# Nanobody mutations against a Pseudomonas CdiI immunity protein

The target is a CdiI immunity protein domain-containing protein from Pseudomonas.

Target sequence: MKTDQYANLSRLLGCYFHQDWTEEFSDSNHVFEEIVKCEPLSCLRDSVKEIEHLLSQPMTETDYSEIMTTTLGCYFEPSSEHTHYSDWLSKMAIYFTSQQ

Starting nanobody, numbered sequentially rather than by an antibody scheme: QVQLQESGGGLVQPGSSLRLSCAASGFDFDDYSMHWVRQAPGKGPEWVSIILALSRITNYATSVKGRFSISRDNPSKTLYLQMNSLRPEDSAVYYCARVYYRDSPGNDGIGPDYRGQGTQVTVSS

The predicted pose of the binder on its target:
């Protein structure tokens, strides 16, 4: 997988869903709120495009787990919110396109 | 140049169905996530539904979920809203809009970019 294809998403996931992210945020929705508050709108727009591209790939949840944790540096665990990476990424994309 | 033209509204009885269309021109429709938004007289705009540009992920307001279905046909640059089991509270002018990321000092925001006149839906016995 090309790292520059997902560079914006990788930076966001690594910065906000870092190893100790649950010490700062009670759940992923609160992280999404902080991202929308703090990041340029161009970053949100570009992240949605990167998420959509990732979701268009023929991948299993095991494939997602490997990509999200090793390539994109994300410490979010979908089981903690009773979800899957694919559904969670869809939720993030919707959140970044919604009027705040 | 950017144009959105809504159509398909009308006067119908409760329980009826309508299909709204939104014809887009003057921009790259395929690159934009799209909304349906409605406005009843004397009320502010109410978001109805969204469909994302590439993945076709959709979401709906709670008031319409299960009854309305958003879709898009990128080759024909057309957005649709299938409205089933219509109720009097669905009466409104319906607008399509593209998702717009305004990145201006003091005026940042994500919101609908309205360009059409809307189409009237009236549900009355």
């Amino acid at each position: 997988m090309k790292t520059d294809q997902y560079a914006n998403l990788s930076r966001l996931l690594g910065c906000y869903f870092h190893q100790d992210w649950t010490e700062e945020f009670s759940d992923s929705n609160h992280v999404f709120e902080e991202i929308v508050k703090c990041e340029p709108l161009s970053c949100l727009r570009d992240s949605v495009k990167e998420i959509e591209h990732l979701l268009s790939q023929p991948m299993t949840e095991t494939d997602y787990s490997e990509i999200m944790t090793t390539t994109l540096g994300c410490y979010f665990e979908p089981s903690s919110e009773h979800t899957h990476y694919s559904d969670w990424l869809s939720k993030m994309a919707i959140y970044f396109t919604s009027q705040q | 140049q950017v144009q959105l033209q809504e159509s398909g509204g009308g006067l119908v009885q409760p329980g009826s169905s309508l299909r709204l269309s939104c014809a887009a021109s003057g921009f790259d429709f395929d690159d934009y996530s799209m909304h349906w938004v409605r406005q009843a007289p004397g009320k502010g705009p109410e978001w109805v539904s969204i469909i994302l540009a590439l993945s076709r992920i959709t979401n709906y307001a709670t008031s319409v979920k299960g009854r309305f279905s958003i879709s898009r046909d990128n080759p024909s640059k057309t957005l649709y809203l299938q409205m089933n089991s219509l109720r009097p509270e669905d009466s409104a002018v319906y607008y399509c809009a593209r998702v717009y990321y305004r990145d201006s000092p003091g005026n940042d925001g994500i919101g609908p970019d309205y360009r059409g006149q809307g189409t009237q839906v009236t549900v009355s016995s």

Every structure and effect described here comes from a computational model of the interface, not from measurement.

## Step 1: L54F

The CDR2 mutation L54F is predicted to impair binding severely. In the starting design, the first incumbent, L54 rests against target E52 and hydrogen-bonds to it through the backbone. The model cannot place the variant reliably, perhaps because a rigid ring fits poorly here.

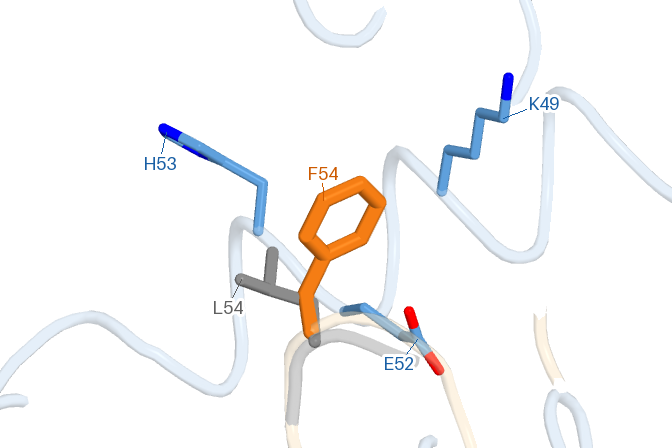
L54F beside target K49, E52 and H53, with the old side chain gray, the new one orange and target residues blue. Dashes in these pictures mark polar contacts in a single prediction; some don't hold up in repeat predictions, and the text doesn't count them.

## Step 2: L52K and P112L

With L52K in CDR2 and P112L in CDR3, the nanobody is far less likely to bind, by the model. Binder L52 lies against target E52, A93, I94 and T97, whereas P112 only grazes target Q99. No dependable complex emerges. Burying a charge in a largely nonpolar patch is a plausible cause, but the pairing leaves the blame uncertain.

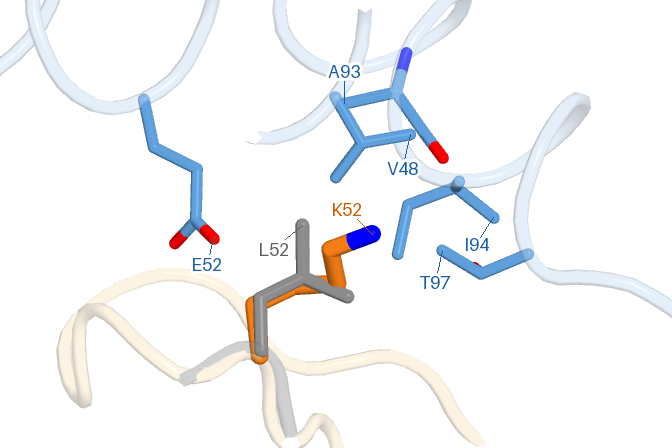
L52K overlaid on the incumbent's pose, with target V48, E52, A93, I94 and T97.

## Step 3: N59Y

N59Y, in CDR2, underperforms badly in silico. The compact asparagine touches target I94. Tyrosine may be too bulky for that spot, though the variant's position is too uncertain to confirm a clash.

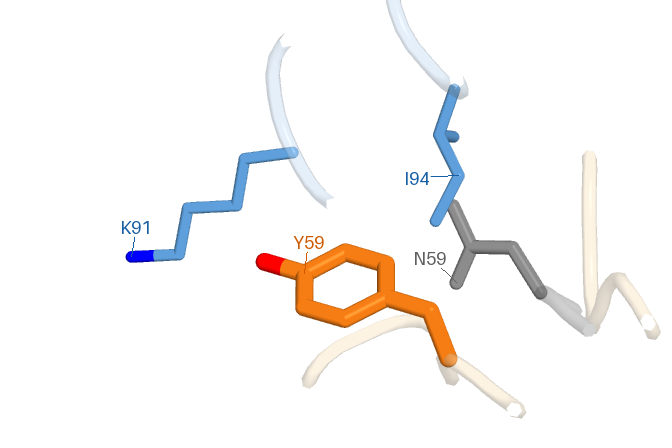
N59Y near target K91 and I94.

## Step 4: Y101F and I110V

Together, the CDR3 mutations Y101F and I110V are predicted to be deleterious. Binder Y101 lies against target L41, L44 and R45 and hydrogen-bonds to the backbone of F96. Phenylalanine, lacking the hydroxyl, loses that bond and the L41 contact while picking up target T97.

Binder I110 touches target L41, T97 and S98. The shorter valine keeps only T97 and adds a main-chain hydrogen bond with target Q100. Binder L52 also loses target A93 and T97. The new contacts apparently fail to cover these losses, and neither mutation is kept.

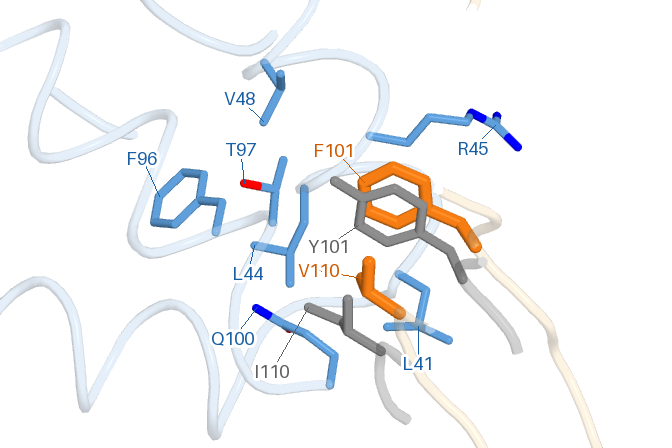
Y101F and I110V among target L41, L44, R45, F96, T97 and Q100.

## Step 5: L52A and Y101A

The L52A and Y101A double mutant is predicted to bind much more weakly. Alanine cannot match the reach of binder L52 toward target A93 and I94, or of Y101 toward target L41, L44 and R45. The model finds no convincing arrangement, probably because both CDR2 and CDR3 lose packing surface.

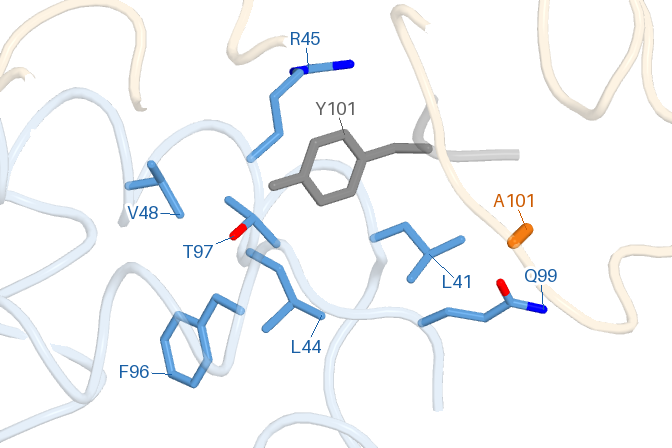
Y101A overlaid on the incumbent's pose, with target L41, L44, R45 and F96.

## Step 6: S55R

S55R, in CDR2, is predicted to be strongly deleterious. Serine sits against target E52 and hydrogen-bonds to it through both backbone and side chain. Arginine could in principle pair with glutamate, yet no trustworthy complex results. Its length may disrupt the loop's close fit.

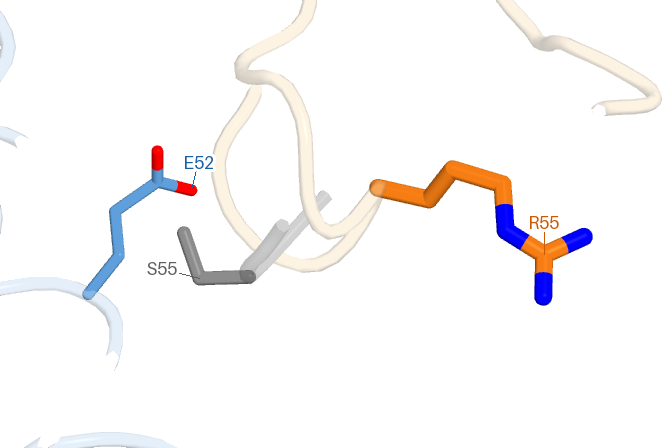
S55R overlaid on the incumbent's pose beside target E52.

## Step 7: S55K

By the model, S55K makes binding far less likely. Lysine removes the serine hydroxyl that bonds to target E52, and its own contacts cannot be assigned. Both basic residues fare poorly, suggesting that small size matters more here than complementary charge.

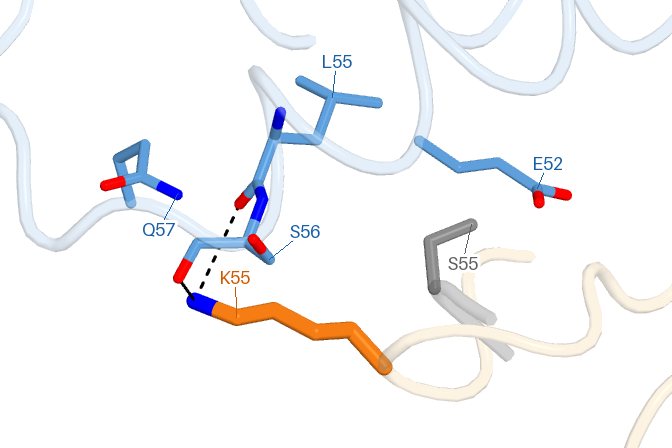
S55K with target E52, L55, S56 and Q57.

## Step 8: I110Q

The CDR3 variant I110Q underperforms the incumbent by a wide margin in silico. Isoleucine offers a branched nonpolar surface to target L41, T97 and S98. A flexible, polar glutamine presumably replaces it poorly, though there is no reliable structure to check.

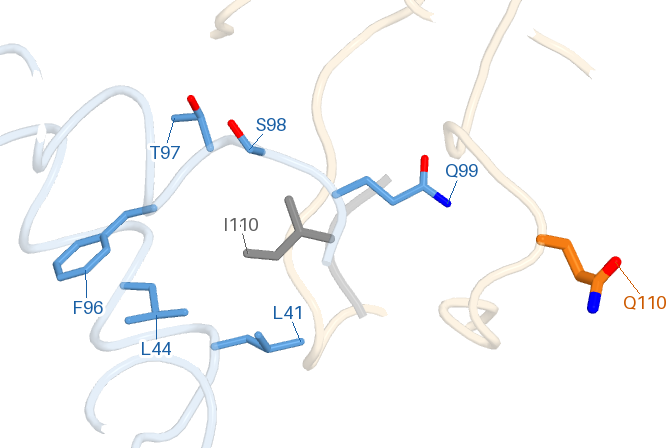
I110Q overlaid on the incumbent's pose, with target L41, T97 and S98.

## Step 9: L52T

L52T is predicted to impair binding greatly. The binding geometry becomes uncertain, but threonine is shorter and more polar than leucine and probably cannot span target E52, A93, I94 and T97. Unlike the earlier pairs, this step isolates binder position 52 as sensitive.

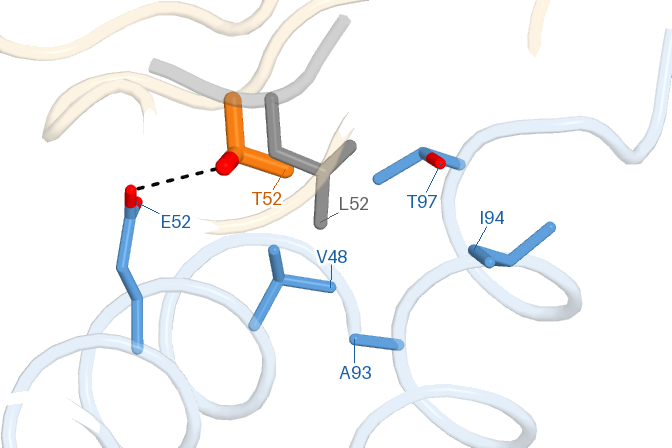
L52T among target V48, E52, A93, I94 and T97.

## Step 10: S55R and Y101F

Combining S55R with Y101F gives much weaker predicted binding. The pair removes the hydroxyls that bond to target E52 and the F96 backbone, and the model settles on no clear complex. S55R alone is already very costly, so this says little about Y101F.

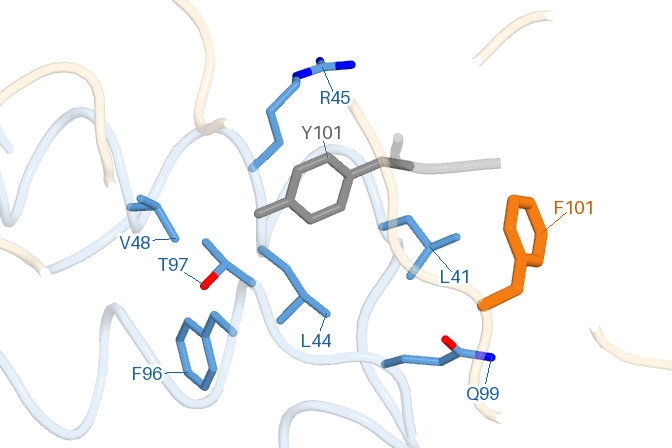
Y101F overlaid on the incumbent's pose, with target L41, L44, R45 and F96.

## Step 11: V99A

V99A, in CDR3, is predicted to be highly deleterious. Binder V99 only brushes target T97, and the variant cannot be positioned with confidence. Direct contacts do not explain so large an effect; valine may help support the loop.

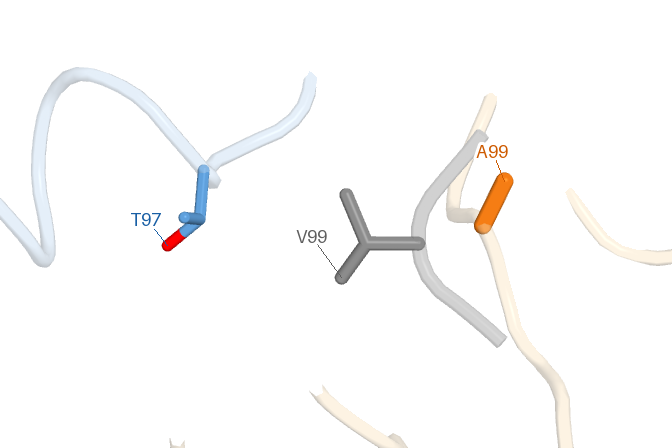
V99A overlaid on the incumbent's pose beside target T97.

## Step 12: G111L

In silico, the CDR3 mutation G111L underperforms heavily. Glycine makes marginal contact with target Q99, and leucine's placement is unresolved. The loop may need glycine's backbone freedom, or lack room for a side chain.

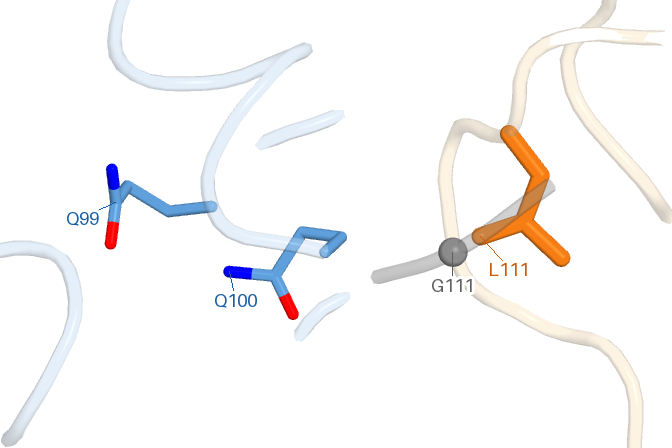
G111L near target Q99 and Q100.

## Step 13: L54N

The L54N variant is much less likely to bind, according to the model. Asparagine retains the backbone group that bonds to target E52, but no credible binding mode appears. Together with L54F, this suggests that leucine's shape and nonpolar character both matter.

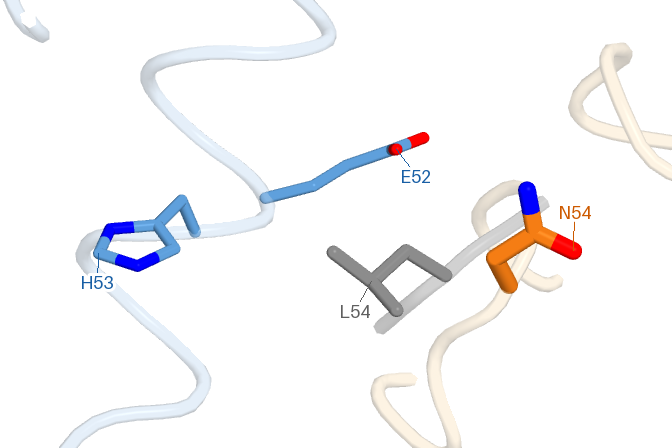
L54N beside target E52 and H53.

## Step 14: G109Y

G109Y, in CDR3, is predicted to improve binding, and the variant becomes the incumbent. Glycine scarcely reaches target L41, whereas tyrosine rests against target Q99. Binder D103 also gains a hydrogen bond to the backbone of target L41, and binder D108 now touches L41. The benefit may come from both the ring's added surface and a resettled loop.

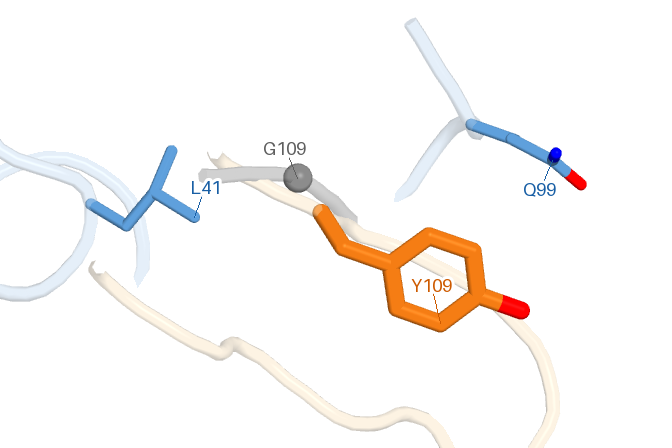
G109Y with target L41 and Q99.

## Step 15: I57V

Added to G109Y, the CDR2 mutation I57V is predicted to be beneficial and is carried forward. Valine keeps isoleucine's contacts with target S90 and I94. Elsewhere, binder S55 gains target L55 and binder I110 gains target Q99, while the D103 hydrogen bond and the Y109 contact from step 14 disappear. A smaller side chain may let the nanobody seat differently, but these mixed changes offer no clear explanation.

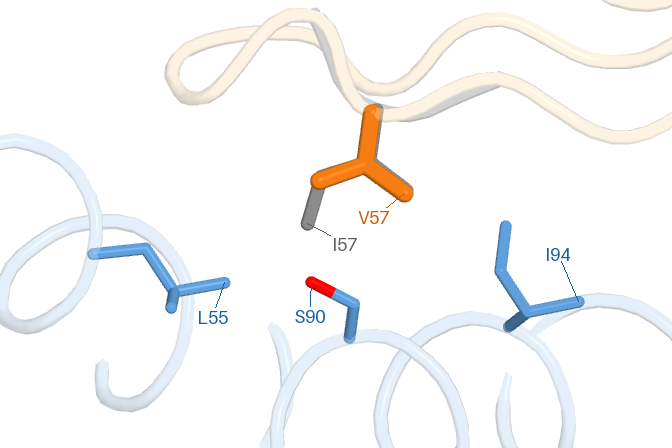
I57V with target L55, S90 and I94.

## Step 16: A53R

With A53R in CDR2, the nanobody is predicted to bind far more weakly, so the incumbent stands. The backbone of binder A53 hydrogen-bonds to target E52. The variant has no well-defined placement, but arginine may crowd the loop around that glutamate, as suspected at position 55.

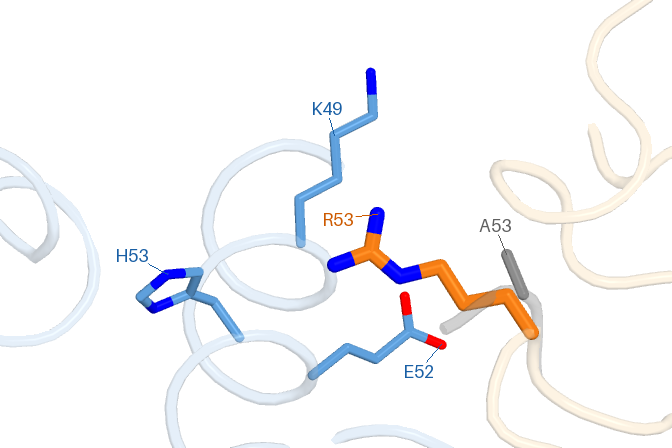
A53R near target K49, E52 and H53.

## Step 17: H35N and S55G

H35N in CDR1 and S55G in CDR2 together far outperform the incumbent in silico, and both are kept. Binder H35 just grazes target T97, and N35 has no consistent target contact. G55 keeps the backbone hydrogen bond to target E52 but gives up serine's side-chain bond and its packing against target E52 and L55.

Binder R56 gains a backbone hydrogen bond to E52, binder I50 meets target T97, and binder L52 reaches target V48. Binder L54 and I110 lose packing against target H53 and Q99, respectively. Glycine may let the backbone wrap the carboxylate more fully, which fits the poor results with long side chains here. However, neither mutation is tested alone, so neither can take the credit.

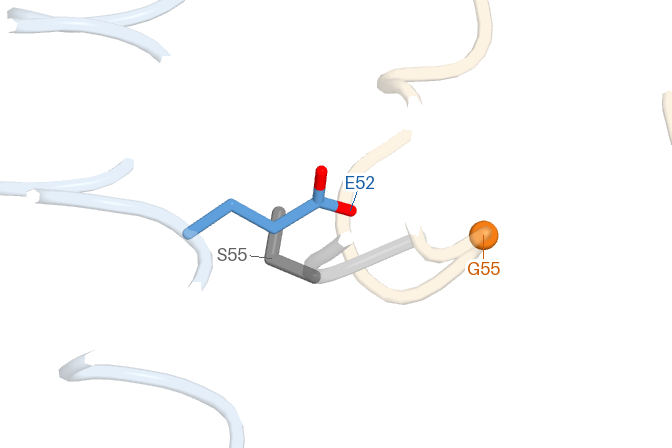
S55G beside target E52, with the previous binder overlaid on the new pose.

## The resulting design

The best design carries H35N, S55G, I57V and G109Y, and is predicted to bind much more tightly than the start.

Final sequence: QVQLQESGGGLVQPGSSLRLSCAASGFDFDDYSMNWVRQAPGKGPEWVSIILALGRVTNYATSVKGRFSISRDNPSKTLYLQMNSLRPEDSAVYYCARVYYRDSPGNDYIGPDYRGQGTQVTVSS

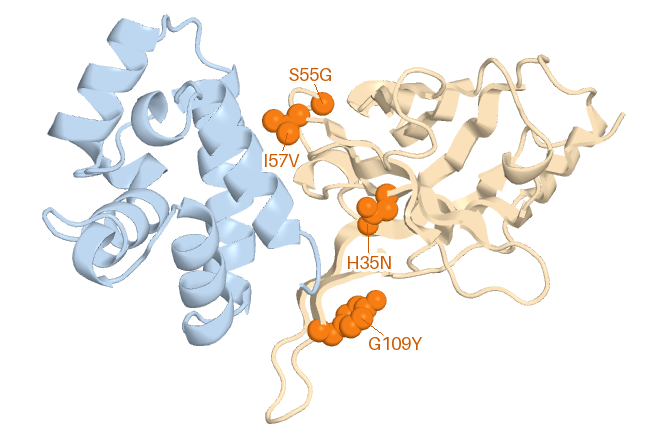
The whole final complex, with the target pale blue, the binder pale orange and side chains that differ from the start as orange spheres.

## What this target wants from a binder

The predictions favor a CDR2 loop that cradles target E52 with backbone hydrogen bonds from binder positions 53 to 56. They prefer alanine at 53, leucine at 54 and a small residue at 55, with glycine doing best in the company of N35. Next to this loop, binder L52, V57 and N59 cover the helical surface around target I94, where the model favors leucine at 52, a small branched residue at 57 and asparagine over tyrosine at 59.

In CDR3, the predictions favor tyrosine at 101, its ring against target L41, L44 and R45 and its hydroxyl bonded to the F96 backbone. They also favor nonpolar isoleucine at 110 against target L41, T97 and S98. Valine at 99, tyrosine at 109 and glycine at 111 are preferred despite little direct contact.

The model disfavors long basic residues at 53 or 55, even beside an acidic target residue. It also argues against smaller or polar replacements at 52, phenylalanine or asparagine at 54, glutamine at 110 and added bulk at 111.